The target was a fibrinogen C-terminal domain-containing protein from Nematostella vectensis.

Target sequence: MQVYCQIDKSIPKGWLVFQRRLDGSVDFKRDWATYKTGFGNLSGEFWMGLEKIHQLSYQEPLELRVELEDWDGNMRYAEYSGFYVDTEAANYRLRFFGYSAGDAGDSLKAHNGIAFATIDRDDSAKCANTFKSGWWFTRCHFANLNGLYNVGGTCARLEGINWDTWRGLKYSHKKARMMMVPTG

Starting minibinder sequence: QEEELELSFKDILELMRFVRKEDNEEEAEKFQKALQKFVLADGNGVSKISPEDAEILKKLLKKVKEKKKQ

The predicted pose of the binder on its target:
Amino acid sequence: MQVYCQIDKSIPKGWLVFQRRLDGSVDFKRDWATYKTGFGNLSGEFWMGLEKIHQLSYQEPLELRVELEDWDGNMRYAEYSGFYVDTEAANYRLRFFGYSAGDAGDSLKAHNGIAFATIDRDDSAKCANTFKSGWWFTRCHFANLNGLYNVGGTCARLEGINWDTWRGLKYSHKKARMMMVPTG
Amino acid sequence: QEEELELSFKDILELMRFVRKEDNEEEAEKFQKALQKFVLADGNGVSKISPEDAEILKKLLKKVKEKKKQ
């Protein structure tokens, strides 16, 4: 049973939410250690932690679902099959087989296979420091759900909670969440 | 008051699958919320959670074990 309820009100049956944005109350400019272990609030914004995401995703094939809400109240989603996150030794690389469903479009395509970066463990393009977040940056991004929170939607290019294939890179979404479920 | 409950990562995924198939929507929502809180609490598969959430998860575990016996 799903929700066209507000993103922040319910969790779809059987899905586990590992990232959520809704009001800008939690600072997402965090170091590697903090992105590894997790941060935020159970009732608001949070990041589960890369190690937990890795461990869960290494048990068996998972589906990834991204849900977004814009400032006009519209919701869209994207789903990916074969989702997992590599070990810390492999820099928690984002992995998936492919885009499998949704109406938000595929803004993670270029991020497949990309190492996670944070302000203290950044790539050569300094994307994590430039965009003040931890993410799977590819010089720098077409999606960044951990980006700066921008009330009202408008942001400087790449400086927000971006999903290029829906509202572009000068638009920061009001709400976002990332969740996973075992395939099958 | 908090209780310790131990679940492996594999256990967590098995519980998620059971919740996804649970026909009673009110029960599924209770299980879902308790499981979400458990995973977000503490690491290493051991989490300190409220007694109410612990009982909900123990009920879920019992249901999963009973289903597997059949």

All structures and binding outcomes described here were computed, and none rests on an experimental measurement.

The first mutant, V19F+A28K+L40F, had a far lower predicted affinity than the starting design. In the binder's second helix, Leu40 had rested on a hydrophobic patch formed by target Leu42, Phe46 and Met48, whereas Phe40 lay against target Glu51 and Lys52. In the first helix, Phe19 only grazed target Gly14, where valine had packed. Lys28 retained alanine's contact with target Lys13, but binder Glu25 lost its salt bridge to that lysine, possibly disturbed by the added positive charge.

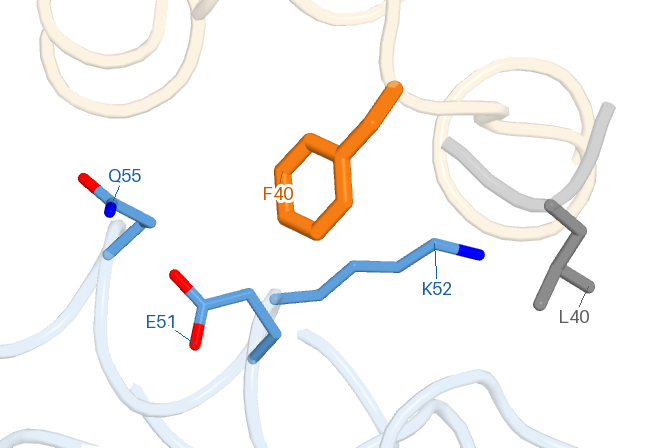
L40F near target Glu51, Lys52 and Gln55, with the old binder laid onto the new pose (old side chain gray, new orange, target residues blue). Here and below, any dashes link polar atoms that lie close in one sampled model; some don't hold up in repeat predictions, and the text doesn't count them.

M16F+R20Y+E25V was predicted to destabilize the starting complex severely. Binder Met16 had spanned target Leu16 and Pro182, but the more rigid phenylalanine reached only Leu16. Position 20 moved from target Val181 to Lys13 and Gly14, and Val25 could not form glutamate's salt bridge. Binder Glu22 and Ala28 also lost hold of target Lys13, suggesting a disturbance around the turn between the helices.

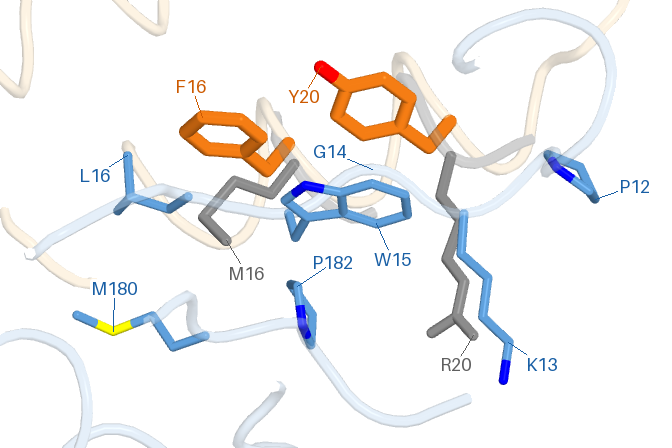
R20Y and M16F with target Lys13, Gly14, Leu16 and Pro182.

Relative to the starting design, L13A+Q36F+L40V was expected to hurt binding. Binder Leu13 had reached target Leu56, Gln59, Glu60, Leu62 and Pro182, of which alanine kept only Gln59 and Glu60. Val40 likewise fell short of target Met48. Phe36 found hydrophobic partners in target Leu16, Leu42 and Phe46 but gave up glutamine's hydrogen bond to the Val17 backbone, and the new packing apparently did not offset the combined losses.

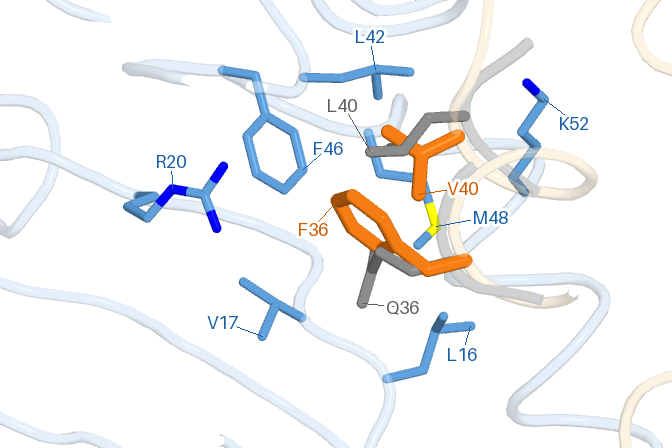
Q36F and L40V with target Leu16, Val17, Leu42, Phe46 and Met48.

With F9P+L13V+G43K, predicted affinity was higher, and this mutant became the current lead. In the first helix, Pro9 kept target Gln55 and Gln59 but released Leu56, while Val13 preserved all of leucine's partners except target Leu62. Lys43, in a loop, had no lasting contact, although neighbouring Asp42 now packed against target Lys52. Smaller side chains may have seated the helix better, but the contacts did not clearly explain the gain.

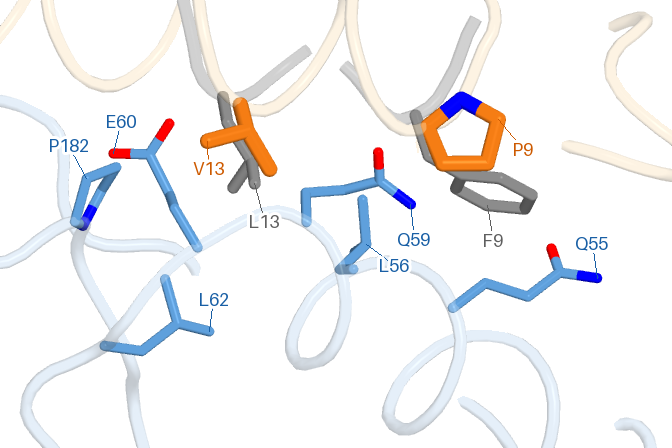
L13V and F9P with target Gln55, Leu56, Gln59, Glu60 and Pro182.

Adding E29Y+L35K+D42S to the current lead left predicted affinity about the same, and the mutations were not kept. Tyr29 reached target Asp8 and Lys9 from a previously unengaged position. Lys35 exchanged leucine's packing on target Leu16 for a hydrogen bond to the Trp15 backbone, and Ser42 replaced a salt bridge to target Lys52 with a hydrogen bond from its own backbone. Gains and losses may have cancelled.

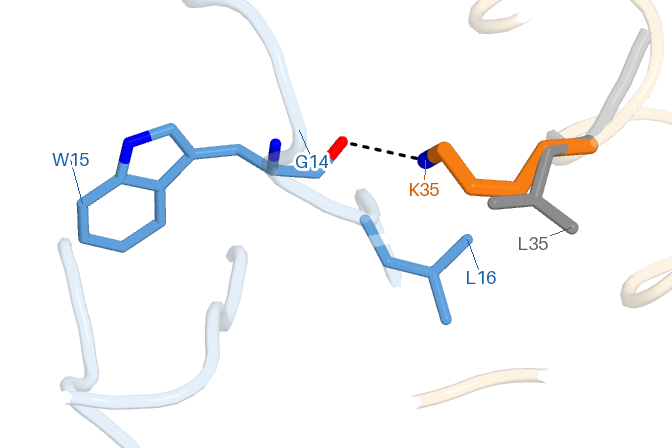
L35K beside target Gly14, Trp15 and Leu16.

The mutant P9I+E22P+K48E had a lower predicted affinity than the current lead. Ile9 touched target Leu56 in place of Gln59, and binder position 48 stayed off the interface with either charge. In the loop between the helices, Pro22 lost the backbone hydrogen bond that Glu22 had made to target Lys13. Proline restricts the backbone and may have suited this turn poorly, though its effect was not isolated.

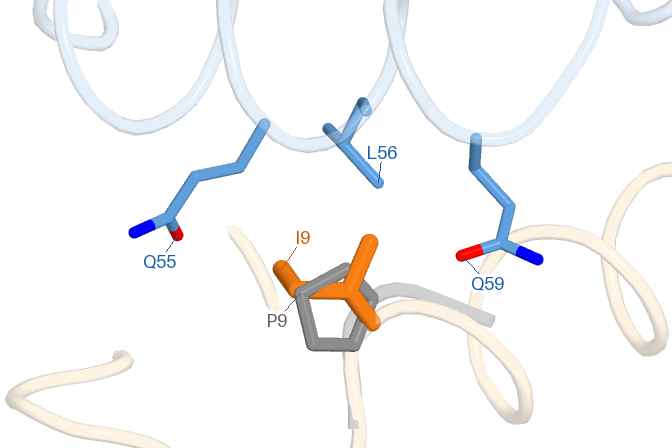
P9I beside target Gln55, Leu56 and Gln59.

I12V+E29D+L35F was predicted to destabilize the complex. Val12 still met target Leu56, as isoleucine had, and position 29 remained unengaged. Phe35 kept leucine's contact with target Leu16 and added Gly14. The contacts therefore offered no clear explanation, although thinner packing at position 12 or crowding by the aromatic ring was conceivable.

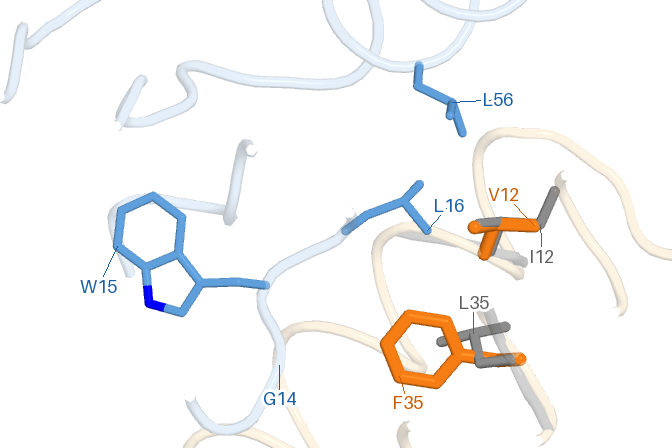
L35F and I12V with target Gly14, Trp15, Leu16 and Leu56.

For M16F+R20M+D23E, predicted affinity was lower. Phe16 left methionine's partners Met180 and Pro182 on the target and lay against Gly14, Trp15 and Leu16. Met20 could not reproduce arginine's hydrogen bond to the target Pro182 backbone, while loop position 23 stayed marginal. Both mutants containing Phe16 had thus lost its contact with Pro182, suggesting that flexible methionine bridged this surface better than a ring.

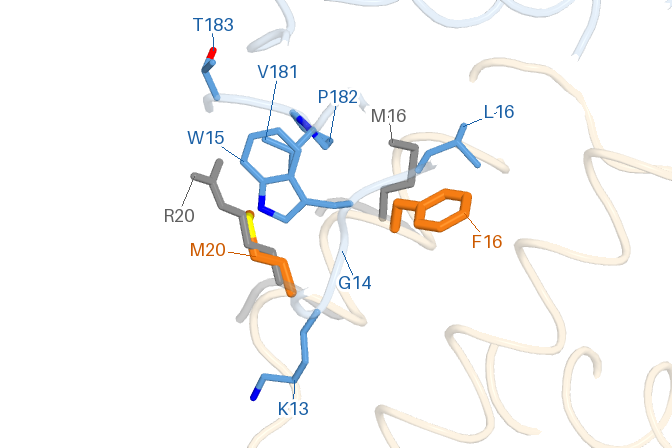
M16F and R20M with target Gly14, Trp15, Leu16, Val181 and Pro182.

E25K+E29A+L40I was expected neither to help nor to hurt, and the current lead was retained. Ile40 covered target Leu42, Phe46 and Met48 as leucine had, adding a backbone hydrogen bond to Lys52, and Ala29 remained out of contact. The charge reversal at position 25 removed the salt bridge to target Lys13, which implied that this pair was dispensable, at least alongside these mutations.

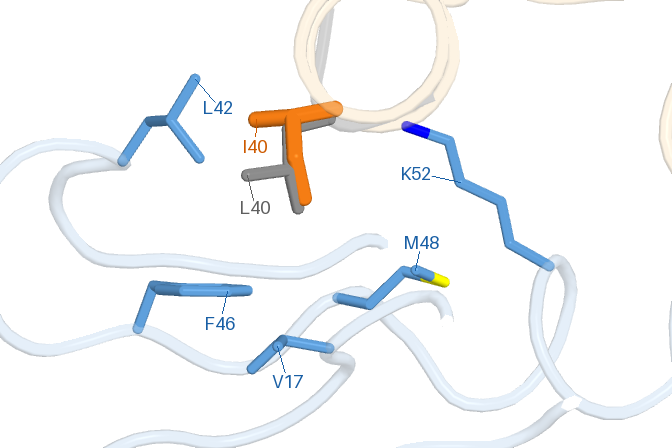
L40I with target Leu42, Phe46, Met48 and Lys52.

Predicted affinity was much lower for E22D+E25G+Q36N. Asp22 preserved the backbone hydrogen bond to target Lys13. The shorter Asn36 still bonded to the backbone of target Val17 but no longer packed against that residue. Gly25 lost the salt bridge to target Lys13, yet that loss had been tolerated with Lys25. Glycine may instead have weakened the start of the second helix, compounding the reduced packing at position 36.

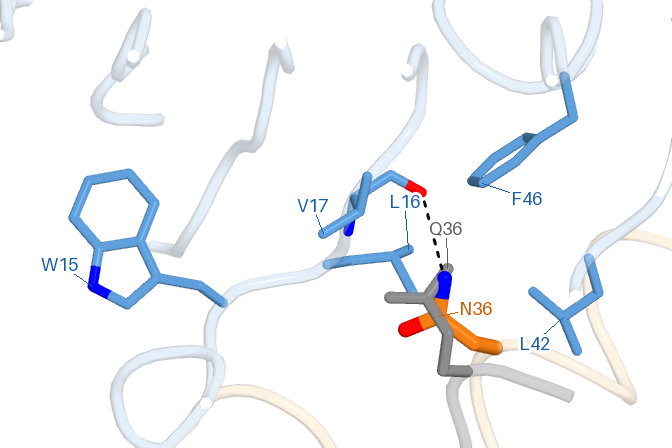
Q36N with target Leu16, Val17, Leu42 and Phe46.

The combination V13N+K33L+V39L was expected to hurt binding. Asn13 formed a hydrogen bond to the backbone of target Leu56 but kept only Pro182 among valine's packing partners, plausibly a poor trade on a partly hydrophobic surface. The larger Leu39 reached target Leu56 instead of Lys52, and adjacent binder Leu40 lost target Met48. Leu33 merely brushed target Leu42.

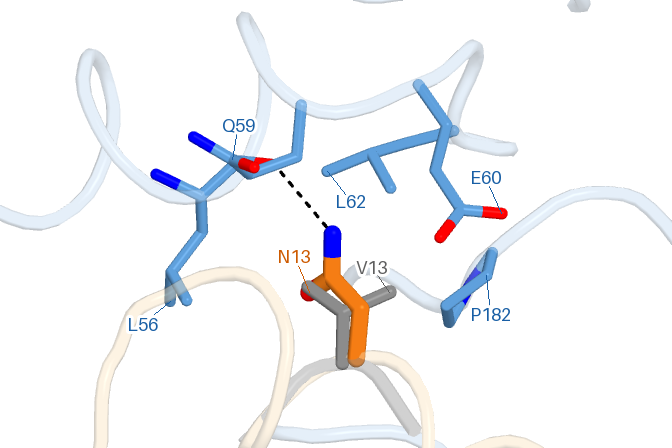
V13N with target Leu56, Gln59, Glu60, Leu62 and Pro182.

P9A+V13A+D42N made little difference to predicted affinity and was not carried forward. Ala9 traded target Gln55 for Leu56, Ala13 lost most of valine's packing, and Asn42 held target Lys52 through a backbone hydrogen bond instead of a salt bridge. New contacts from binder Gln36 to target Ile11 and Leu42 may have compensated. Alanine at position 13 was therefore not necessarily responsible for the earlier decline with L13A+Q36F+L40V.

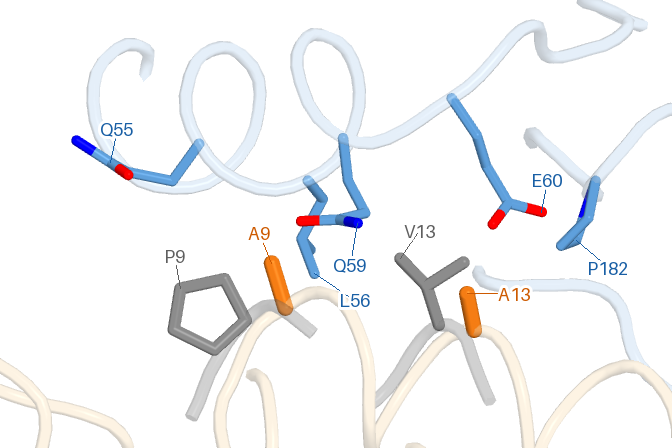
V13A and P9A with target Gln55, Leu56, Gln59, Glu60 and Pro182.

With L35I+Q36E+D42S, the complex was predicted to be about as stable as before, so the current lead stood. Ile35 largely withdrew from target Leu16, and Glu36, lacking glutamine's amide donor, lost the hydrogen bond to the target Val17 backbone and settled against Leu42. Binder Ser42 and Leu40 both made backbone hydrogen bonds to target Lys52. Neither the Val17 bond nor the Lys52 salt bridge appeared essential here.

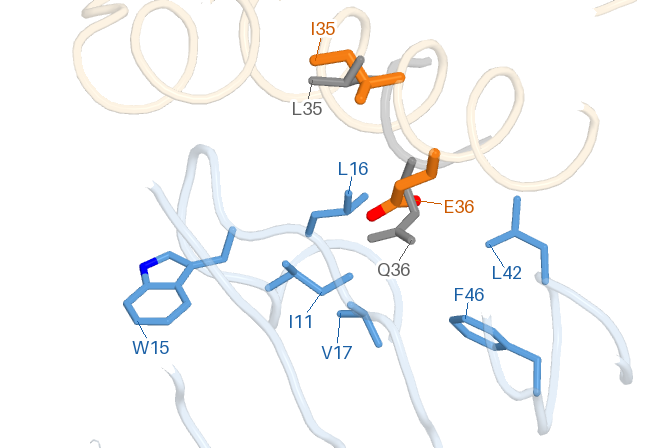
Q36E and L35I with target Leu16, Val17, Leu42 and Phe46.

V19I+R20K+L40F was predicted to stabilize the complex and became the current lead. Ile19 kept valine's contacts with target Lys13 and Gly14. Where binder Arg20 had bonded to the backbone of target Pro182, Lys20 also engaged Thr183 and Gly184, its ammonium group plausibly suiting the exposed oxygens at the end of the chain. Phe40 exchanged target Met48 for Asn41, retained Leu42 and Phe46, and bonded through its backbone to Lys52. The same phenylalanine had left this patch in the first mutant, so its fit seemed to depend on the accompanying mutations.

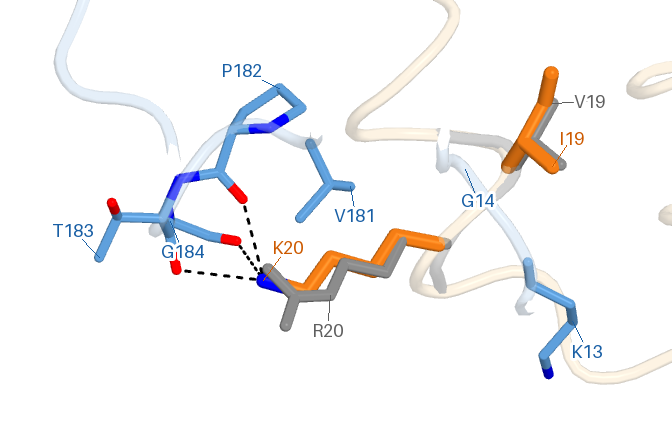
R20K and V19I with target Lys13, Gly14 and Val181 through Gly184.

Against this lead, K10R+K21H+E22S had an essentially unchanged predicted affinity and was not adopted. Arg10 gained a salt bridge to target Glu60 and a hydrogen bond to the Gln59 backbone, and His21 bonded to the backbone of target Gly184; both original lysines had made only glancing contact. Ser22 maintained the backbone bond to target Lys13. The added polar interactions may have done little more than replace those with water.

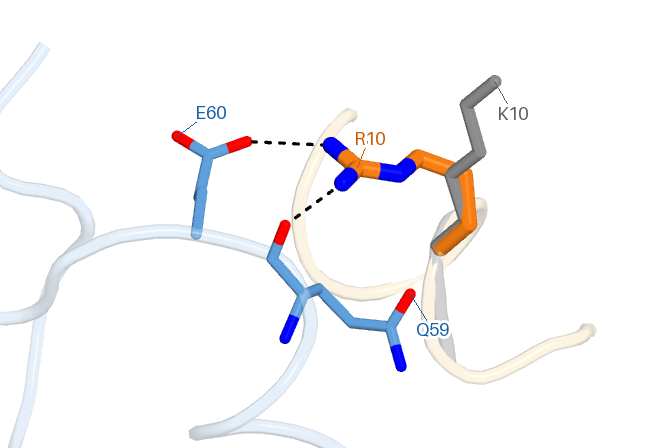
K10R beside target Gln59 and Glu60.

K20W+Q36W+F40I was expected to hurt binding greatly. Trp20 stayed on target Val181 but lost lysine's hydrogen bonds to the backbone of Pro182, Thr183 and Gly184. Trp36 retained the bond to target Val17 and spread onto the target's Ile11, Arg20 and Phe46, while Ile40 exchanged target Asn41 for Met48. Since isoleucine had been tolerated there earlier, the lost hydrogen bonds and the bulk of the tryptophans were the likelier causes.

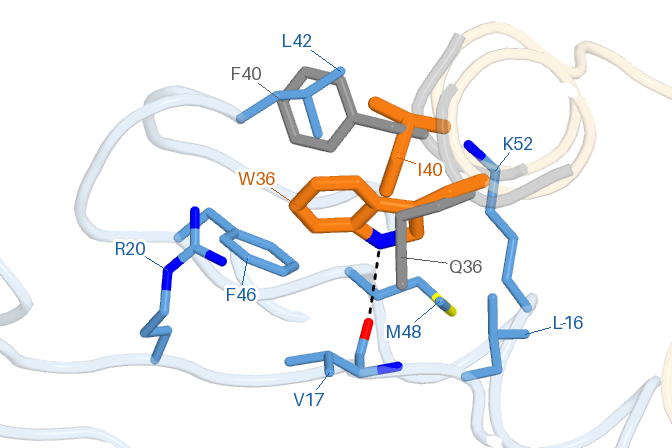
Q36W and F40I with target Leu16, Val17, Arg20, Leu42, Phe46 and Met48.

The best design overall combined F9P+L13V+G43K with V19I+R20K+L40F. Its predicted affinity was higher than that of the starting design, and its interface was modelled with confidence.

Final minibinder sequence: QEEELELSPKDIVELMRFIKKEDNEEEAEKFQKALQKFVFADKNGVSKISPEDAEILKKLLKKVKEKKKQ

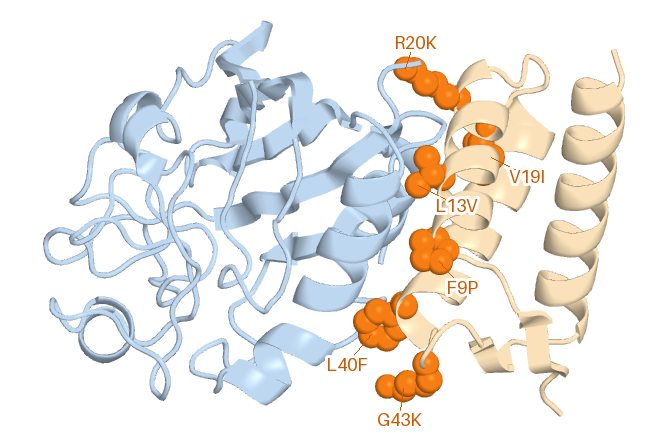
The whole final complex, with the target pale blue, the binder pale orange and the side chains that differ from the start as orange spheres.

Taken together, the predictions favored compact nonpolar residues on the binder's first helix, with Pro9, Ile12 and Val13 against the target helix bearing Gln55, Leu56 and Gln59, followed by a flexible Met16 across target Leu16, Met180 and Pro182. Basic side chains suited the next stretch, where binder Arg17 paired with target Glu60 and binder Lys20 bonded to the target's terminal backbone. Binder Ile19, Glu25, Ala28 and the backbone of residue 22 surrounded target Lys13. On the second helix, the favored design placed the amides of Gln32 and Gln36 against the backbone of target Gly14, Trp15 and Val17, with hydrophobic Val39 on target Leu16 and Met48 and a large hydrophobic residue at position 40 on target Leu42 and Phe46.

Because mutations were always tested in groups, individual preferences remained inferences. Extra polar contacts at the edge brought no evident gain, and the predictions disfavored mutants with aromatic residues at binder positions 16, 19, 20, 35 or 36, asparagine at 13, proline at 22 or glycine at 25.